The starting design was a nanobody that lay against a largely helical face of its target, an SCP2 domain-containing protein from Vagococcus.

Target sequence: MLEERRKAEMISHELLRYFFTQRTKGIQMSIVFEDNQFVVTVQGEMANSPQDLEDFTWLLSVERDPDLDEYAEGLVGTHHEAEDFALLGIMTDKAEVDFTEGKLTVKLYRAFLFQK

Starting nanobody: EVQLVESGGGLVQAGESLRLSCAASGSLSEFSLIGWYRQPPGKQREGVAAIIFQIITNYAESVKGRFAISKANAKNTVYLQMNSLRPEDTAVYYCKVNLSGVAYWGQGTQVTVSS

A model of the two together, with the target as the first chain:
């Protein structure tokens, strides 16, 4: 569980960085720990849909690979580039991206993998 | 500064294969992203396949199982093998790399798939 709190912090930080590149005027963030997963939600207002939203969404769609958790963790925050979002994809099971009425919403889901 | 030169595009019939090549002026090991993007007629450019941080591969859902990205570091060349081509794969295909926060794009190569 301590490891999962660290993952939530890192994932939140990188997702927040994307919103800052879009010159958002206000950001709302939540991190919710449920019984078997956590969910990070970031929401921000912006005048226009980001020009790179499709690429961002595609990079987030990278399939989760728990064997690469430590690799991804070591690289997160070392770049200020779109490919950092592939690292988020490696660490998350699902990403939901929505831009509606000047509001971008991104939700990232990570299931706990409690292994013996 | 990175220069990218694509080659291998052309006109093919549905079901055929093509292999695209992209020669880079720098070492492939220095790029955090190496990828292929395409722009279909009248549509936005979209991601097709990428190698990210040298070990992560990603594909557009529409090309999974048909296309394969690879690279030869010794030749500074990235490839896109395109099998079982469909008319909807018709597009200008672009090579892209990211180096130190900057994206570099090739000039594009046309792929046309006739039915």
């Amino acid at each position: 569980m301590l490891e999962e709190r660290r993952k939530a912090e890192m994932i939140s930080h990188e997702l927040l960085r994307y919103f800052f590149t879009q010159r958002t005027k206000g950001i709302q963030m939540s991190i919710v720990f449920e019984d078997n997963q956590f969910v990070v939600t970031v929401q921000g207002e912006m005048a226009n849909s980001p020009q790179d939203l499709e690429d961002f969404t595609w990079l987030l769609s990278v399939e989760r690979d728990p064997d690469l958790d430590e690799y991804a963790e070591g690289l997160v925050g070392t770049h200020h580039e779109a490919e950092d979002f592939a690292l988020l994809g490696i660490m998350t099971d699902k990403a939901e991206v929505d831009f509606t009425e000047g509001k971008l919403t991104v939700k990232l889901y990570r299931a706990f993998l409690f292994q013996k | 500064e990175v220069q990218l030169v694509e080659s291998g595009g052309g006109l093919v019939q549905a079901g055929e294969s093509l292999r695209l090549s992209c020669a880079a002026s720098g070492s492939l090991s220095e790029f955090s992203l190496i990828g292929w993007y395409r722009q279909p007629p009248g549509k936005q450019r979209e991601g097709v396949a990428a190698i990210i941080f040298q070990i992560i591969t990603n594909y557009a859902e529409s090309v999974k199982g048909r296309f394969a990205i690879s690279k030869a570091n010794a030749k500074n060349t990235v490839y896109l093998q395109m099998n079982s081509l469909r008319p909807e794969d018709t597009a200008v295909y672009y090579c892209k790399v990211n180096l130190s926060g900057v994206a570099y794009w090739g000039q594009g190569t046309q792929v046309t798939v006739s039915s």

With each chain numbered sequentially, the binder's CDR2 stretched from target Trp58 to target Tyr71, while Ser32 of CDR1 and Asn98 of CDR3 hydrogen-bonded to target Glu83. Binder Tyr37 and Lys96 engaged target Asp55. All structures and effects on binding were computed, not measured. Each candidate was made from the best design so far, called the reference, and compared with it.

## Candidate 1: position 53

Phenylalanine 53 was changed to glutamine. This CDR2 residue had rested against target Tyr71, Leu75, His79, Glu83 and Leu87. The candidate was far less likely to bind, by the model, and was dropped. No reliable binding arrangement emerged, probably because a polar amide could not replace the ring among these largely nonpolar surfaces.

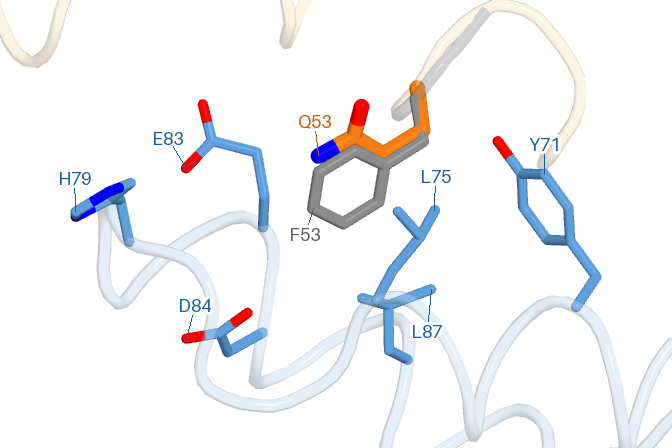
Phenylalanine 53 (gray) to glutamine (orange), with target residues in blue, including Tyr71, Leu75 and Leu87. Only one of the repeated predictions is pictured each time, with dashes for its possible hydrogen bonds; some don't hold up in repeat predictions, and the text doesn't count them.

## Candidate 2: position 100

Serine 100, a CDR3 residue without a consistent target partner, was changed to glycine. Predicted binding was essentially unchanged, and the reference stood. Glycine found no partner either, suggesting that this side chain contributed little.

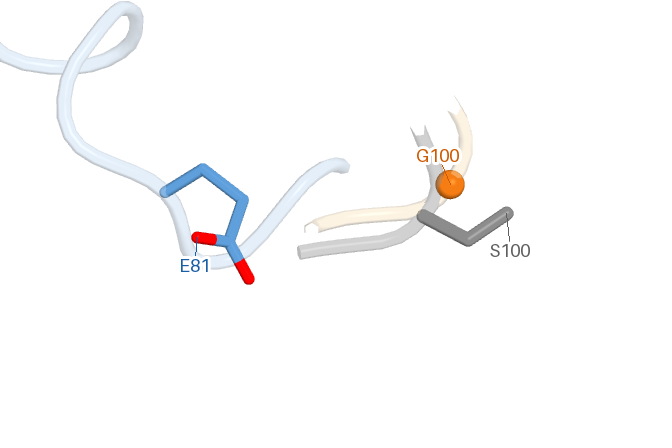
Serine 100 to glycine, shown with target Glu81.

## Candidate 3: position 33

In CDR1, leucine 33, which lay against target Glu83, was changed to phenylalanine. This was predicted to improve binding, and the candidate became the reference. The ring only grazed target Trp58, Leu59 and Glu83. It may have filled the space between them better, although such light contacts hardly explained the gain.

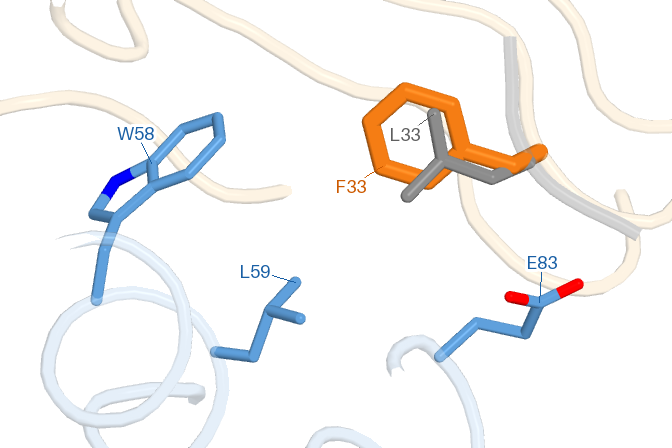
Leucine 33 to phenylalanine, with target Trp58, Leu59 and Glu83.

## Candidate 4: positions 53 and 55

Two changes came together: phenylalanine 53 to histidine and isoleucine 55 to methionine. The former had occupied the patch around target Leu75, and the latter had touched target Leu68 and Tyr71. The result was a poorer predicted binder and was set aside. Met55 kept the same partners, whereas His53 hydrogen-bonded to target Asp84 but packed only against Leu87. Binder Tyr37 also lost target Asp55. Reduced nonpolar contact was a plausible cause, though neither change was tested alone.

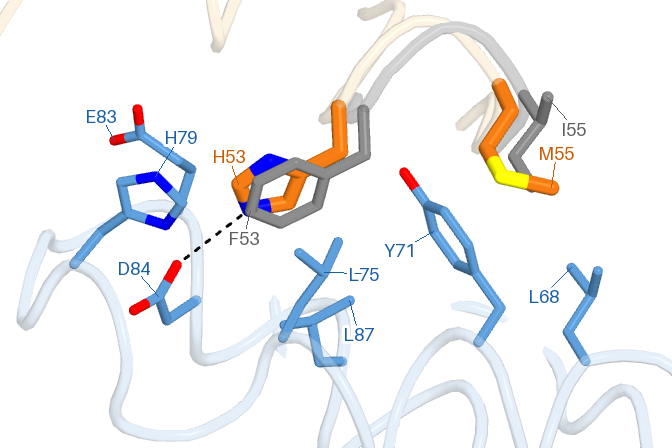
Phenylalanine 53 to histidine and isoleucine 55 to methionine, with target residues including Leu68, Tyr71, Asp84 and Leu87.

## Candidate 5: position 33

Phenylalanine 33, in light contact with target Trp58, Leu59 and Glu83, was changed to tryptophan. This was expected to be a much weaker binder, so phenylalanine stayed. The larger ring pressed against all three residues, but binder Tyr37 lost its hydrogen bond and packing with target Asp55, and binder Ala50 lost target Trp58. The extra bulk probably pried the neighboring interface apart.

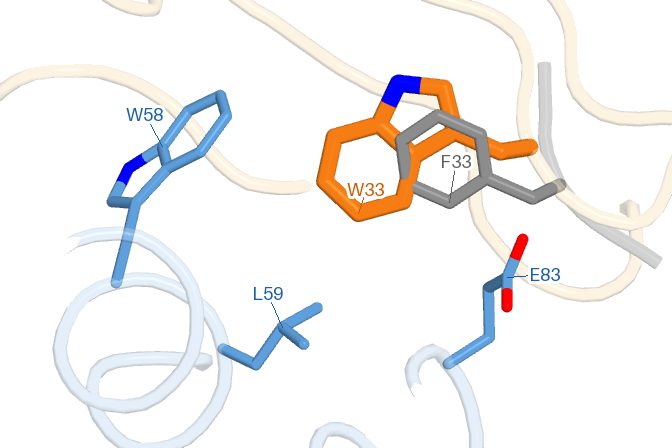
Phenylalanine 33 to tryptophan, with target Trp58, Leu59 and Glu83.

## Candidate 6: position 52

Isoleucine 52 of CDR2, which sat against target Glu83 and Ala86, was changed to asparagine. The change was predicted to diminish binding sharply and was discarded. The model could no longer place the nanobody with confidence. Since the two side chains are similar in size, the loss of hydrophobic character was the likely cause.

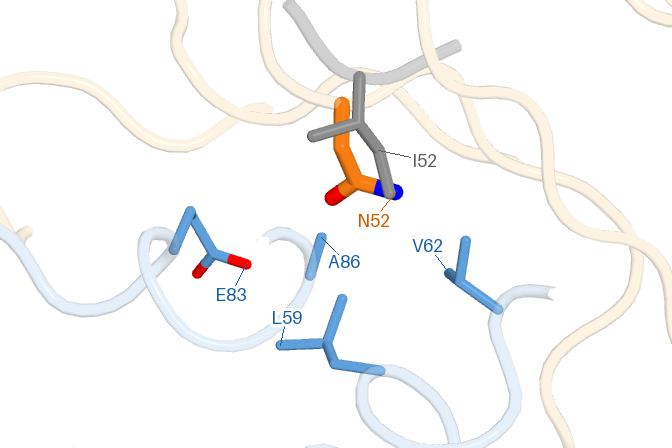
Isoleucine 52 to asparagine, with target Leu59, Val62, Glu83 and Ala86.

## Candidate 7: position 59

Tyrosine 59 of CDR2, whose backbone hydrogen-bonded to target Trp58, was changed to tryptophan. By the model, the candidate was about as likely to bind as the reference, which was retained. The bond persisted, presumably because a main-chain contact depends little on the side chain.

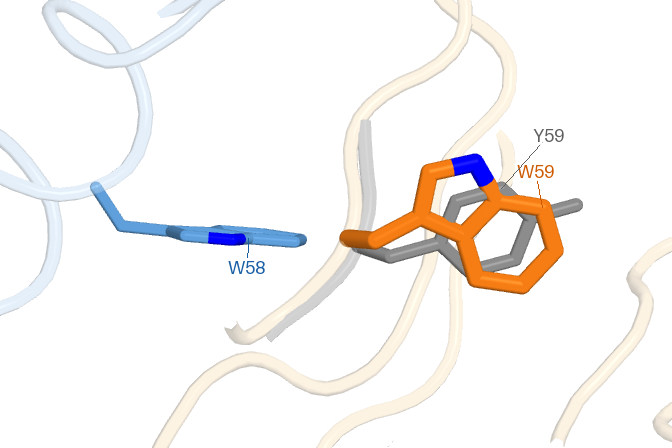
Tyrosine 59 to tryptophan, with target Trp58.

## Candidate 8: position 58

Asparagine 58 of CDR2 was changed to serine. It had hydrogen-bonded to the backbone of target Trp58 and touched both that residue and Val62. Predicted binding held level, and asparagine stayed. Serine hydrogen-bonded to target Trp58 but gave up the packing. Elsewhere, binder Phe33 gained target Leu59 and Ala82, while binder Phe53 lost a backbone hydrogen bond to target Tyr71. Gains and losses may have canceled.

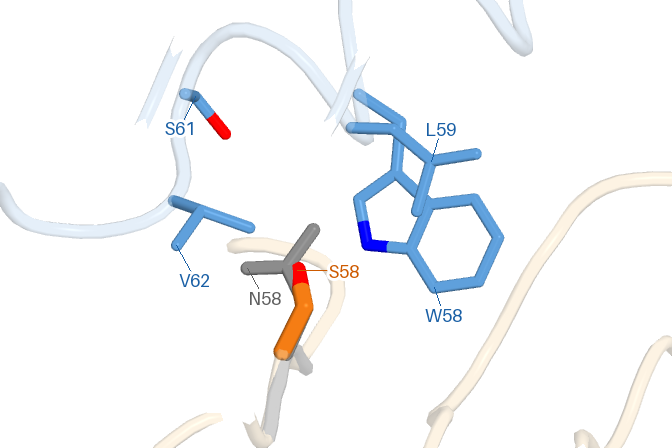
Asparagine 58 to serine, with target Trp58, Leu59, Ser61 and Val62.

## Candidate 9: position 32

Serine 32, a hydrogen-bond partner of target Glu83, was changed to leucine. This was predicted to impair binding and was not kept. Leucine touched target His80 and Glu83, but its side chain cannot donate a hydrogen bond, and the added contact apparently did not repay that loss.

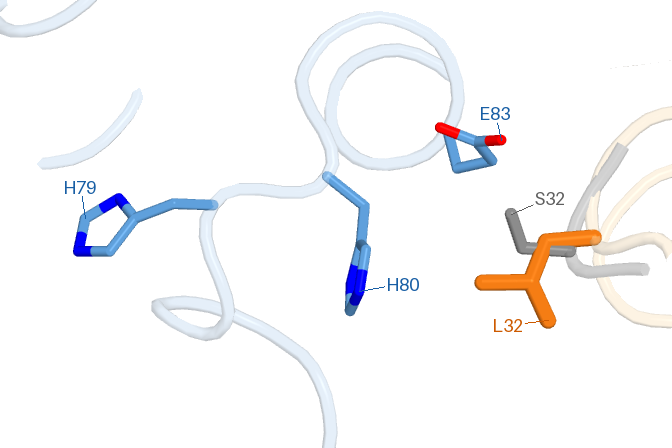
Serine 32 to leucine, with target His79, His80 and Glu83.

## Candidate 10: position 55

Isoleucine 55, lying against target Leu68 and Tyr71, was changed to histidine. Expected to be a stronger binder, this candidate became the reference. His55 packed only against target Tyr71, but its surroundings shifted. Binder Ile56 traded target Val62 for Leu68, binder Phe33 gained target Leu59, and binder Asn58 hydrogen-bonded to target Ser61. These adjustments may have outweighed the loss of the backbone bond between binder Phe53 and target Tyr71.

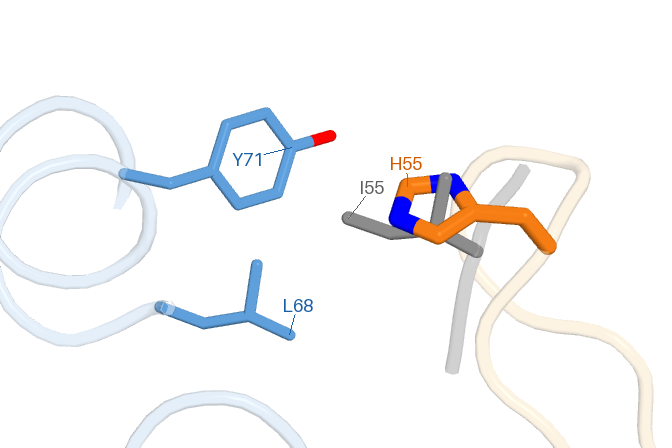
Isoleucine 55 to histidine, with target Leu68 and Tyr71.

## Candidate 11: positions 32 and 33

Serine 32 was changed to lysine, and phenylalanine 33 to valine. Both had contacted target Glu83, and the ring also met target Leu59. The model judged binding far less likely, and the pair was dropped. No dependable complex was found. Although lysine can pair with glutamate, losing the short hydrogen-bond donor, the ring or both may have mattered more.

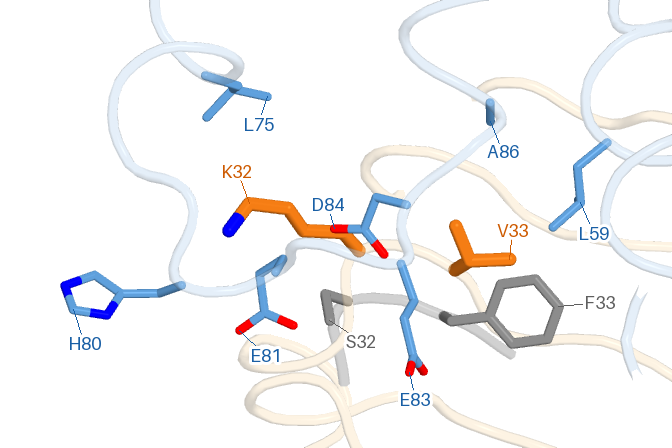
Serine 32 to lysine and phenylalanine 33 to valine, with target residues including Leu59, Glu81 and Glu83.

## Candidate 12: position 58

Asparagine 58, now contacting target Trp58, Ser61 and Val62, was changed to histidine. The change was predicted to boost binding and was carried forward. His58 kept the hydrogen bonds to target Ser61 and the Trp58 backbone, added another to Trp58, and packed against all three residues. A polar ring seemed to suit this site by supplying both hydrogen bonds and surface, even though binder Ala50, Ile52 and His55 each lost a contact.

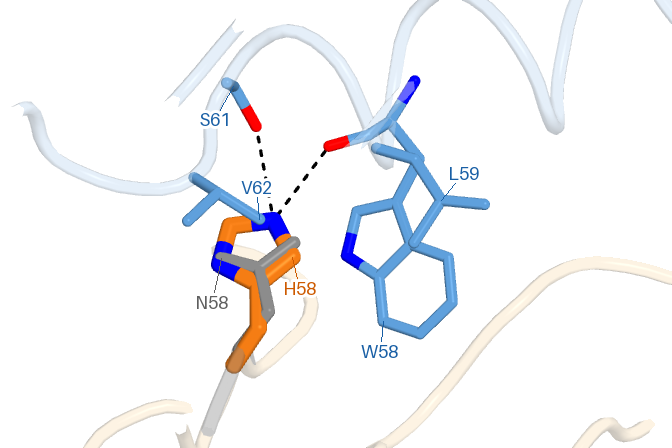
Asparagine 58 to histidine, with target Trp58, Leu59, Ser61 and Val62.

## Candidate 13: position 53

Phenylalanine 53, still against target Tyr71, Leu75, His79, Glu83 and Leu87, was changed to leucine. The candidate was a comparable predicted binder, and the reference remained. Leucine retained target Tyr71, His79 and Leu87, while binder Ile56 lost target Leu68. Set beside the glutamine result, this suggested that hydrophobicity mattered more here than aromaticity.

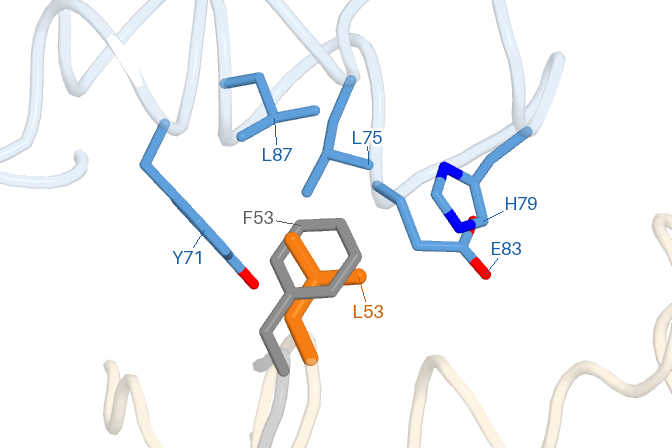
Phenylalanine 53 to leucine, with target Tyr71, Leu75, His79, Glu83 and Leu87.

## Candidate 14: position 50

Alanine 50 of CDR2, which just brushed target Trp58, was changed to proline. Predicted binding was severely impaired, so alanine stayed. Proline packed against target Trp58, and binder Ile52 regained target Glu83, so the contacts did not explain the result. Proline's rigid ring and missing amide hydrogen may have disturbed the binder's backbone.

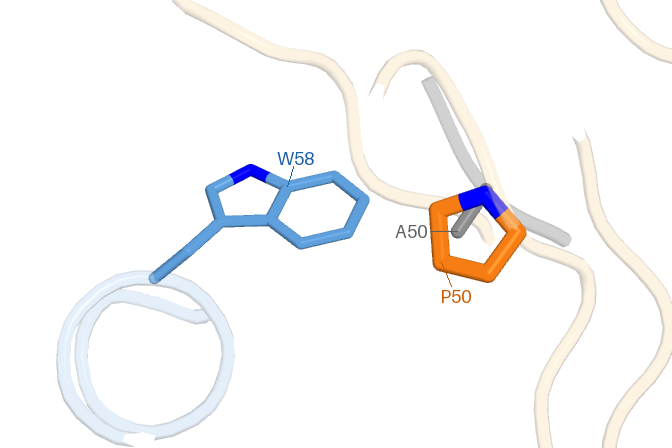
Alanine 50 to proline, with target Trp58.

## Candidate 15: positions 33 and 58

Phenylalanine 33 was changed to alanine, and histidine 58 to glutamine. The first had touched target Leu59, Ala82 and Glu83, the second target Trp58, Ser61 and Val62. A far poorer predicted binder resulted, and neither change was kept. Its placement on the target was uncertain. Removing two rings probably cost too much packing, but their shares could not be separated.

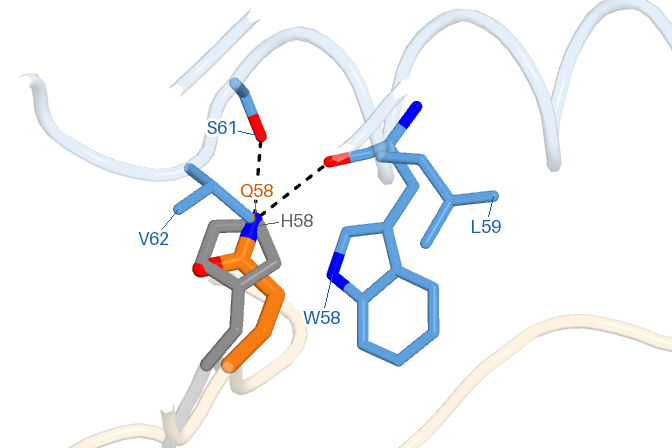
Histidine 58 to glutamine, with target Trp58, Leu59, Ser61 and Val62.

## Candidate 16: positions 54 and 55

In CDR2, glutamine 54 was changed to aspartate, and histidine 55 back to isoleucine. The glutamine had no lasting target contact, and the histidine now only skimmed target Leu68. The candidate was more likely to bind, by the model, and became the reference. Asp54 found no partner, but Ile55 packed against target Leu68 and Tyr71. Binder Ile56 returned from target Leu68 to Val62, and binder Ile52 regained target Glu83. Restored packing may have helped, although a contribution from aspartate could not be excluded.

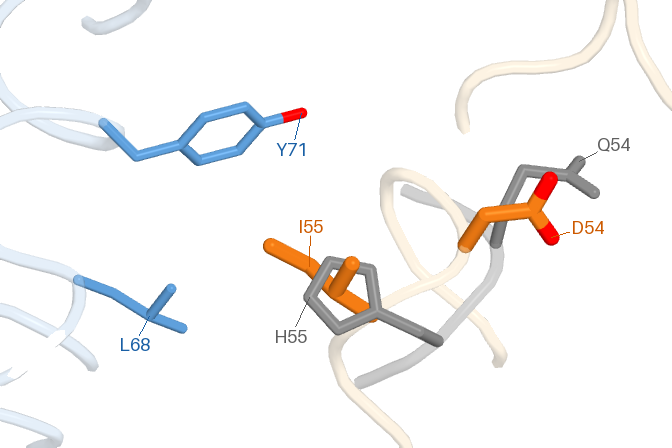
Glutamine 54 to aspartate and histidine 55 to isoleucine, with target Leu68 and Tyr71.

## Candidate 17: positions 52 and 96

Isoleucine 52 was changed to tyrosine, and lysine 96 of CDR3 to leucine. The isoleucine had touched target Glu83 and Ala86, and the lysine by now formed a salt bridge with target Glu81. Together the changes were predicted to diminish binding greatly, and they were discarded. Tyrosine added contacts with target Leu59 and Val62, but leucine had no steady partner. Binder Phe53 regained its backbone bond, while binder Phe33 lost target Leu59 and Ala82, and binder Tyr37 its bond to target Asp55. Crowding, the lost charge pair or both could have been responsible.

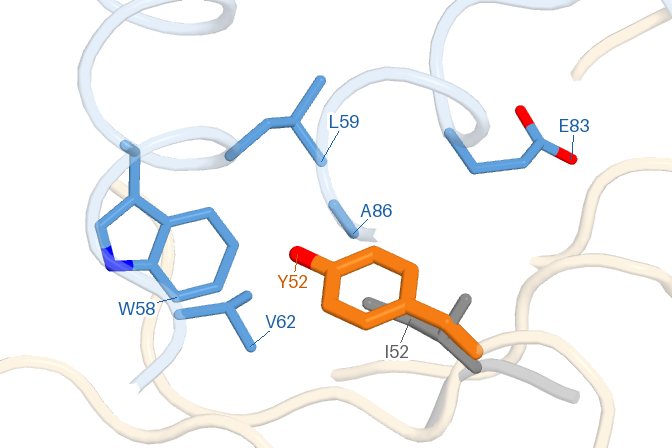
Isoleucine 52 to tyrosine, with target Trp58, Leu59, Val62, Glu83 and Ala86.

## The final design and what the target favored

Candidate 16 was the best design overall and a far better predicted binder than the start. It carried leucine 33 to phenylalanine, glutamine 54 to aspartate and asparagine 58 to histidine, and its interface was modeled with confidence.

Final nanobody: EVQLVESGGGLVQAGESLRLSCAASGSLSEFSFIGWYRQPPGKQREGVAAIIFDIITHYAESVKGRFAISKANAKNTVYLQMNSLRPEDTAVYYCKVNLSGVAYWGQGTQVTVSS

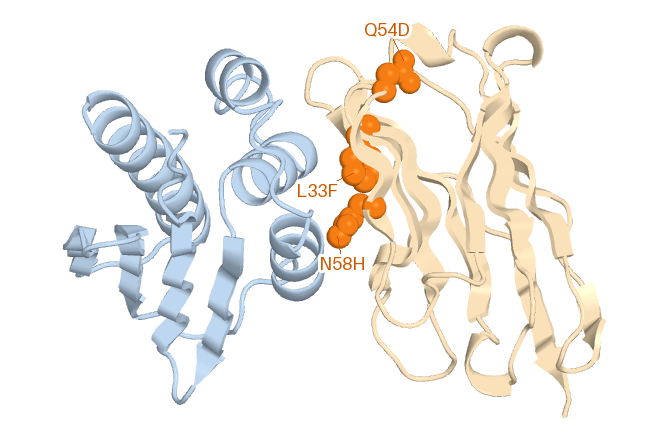
The final complex, with the target pale blue, the binder pale orange and the side chains that differ from the start as orange spheres.

The predictions favored a hydrophobic CDR2 surface: isoleucine at binder position 52 against target Ala86, phenylalanine or leucine at 53 against target Tyr71 and Leu87, and Ile56 against target Val62 and Ile90. Binder position 55 seemed to depend on its neighbors, with histidine preferred alongside Asn58 and isoleucine alongside Asp54 and His58. Medium-sized rings did best at two further binder positions, phenylalanine at 33 near target Leu59 and hydrogen-bonding histidine at 58 beside target Trp58 and Ser61.

The favored design also kept polar partners for the target's acidic residues: binder Ser32 and Asn98 for Glu83, binder Lys96 and Asn98 for Glu81, and binder Tyr37 for Asp55. Binder positions 59 and 100 tolerated the changes tried. The predictions argued against polar amides at 52 and 53, leucine at 32, proline at 50 and a ring as large as tryptophan at 33.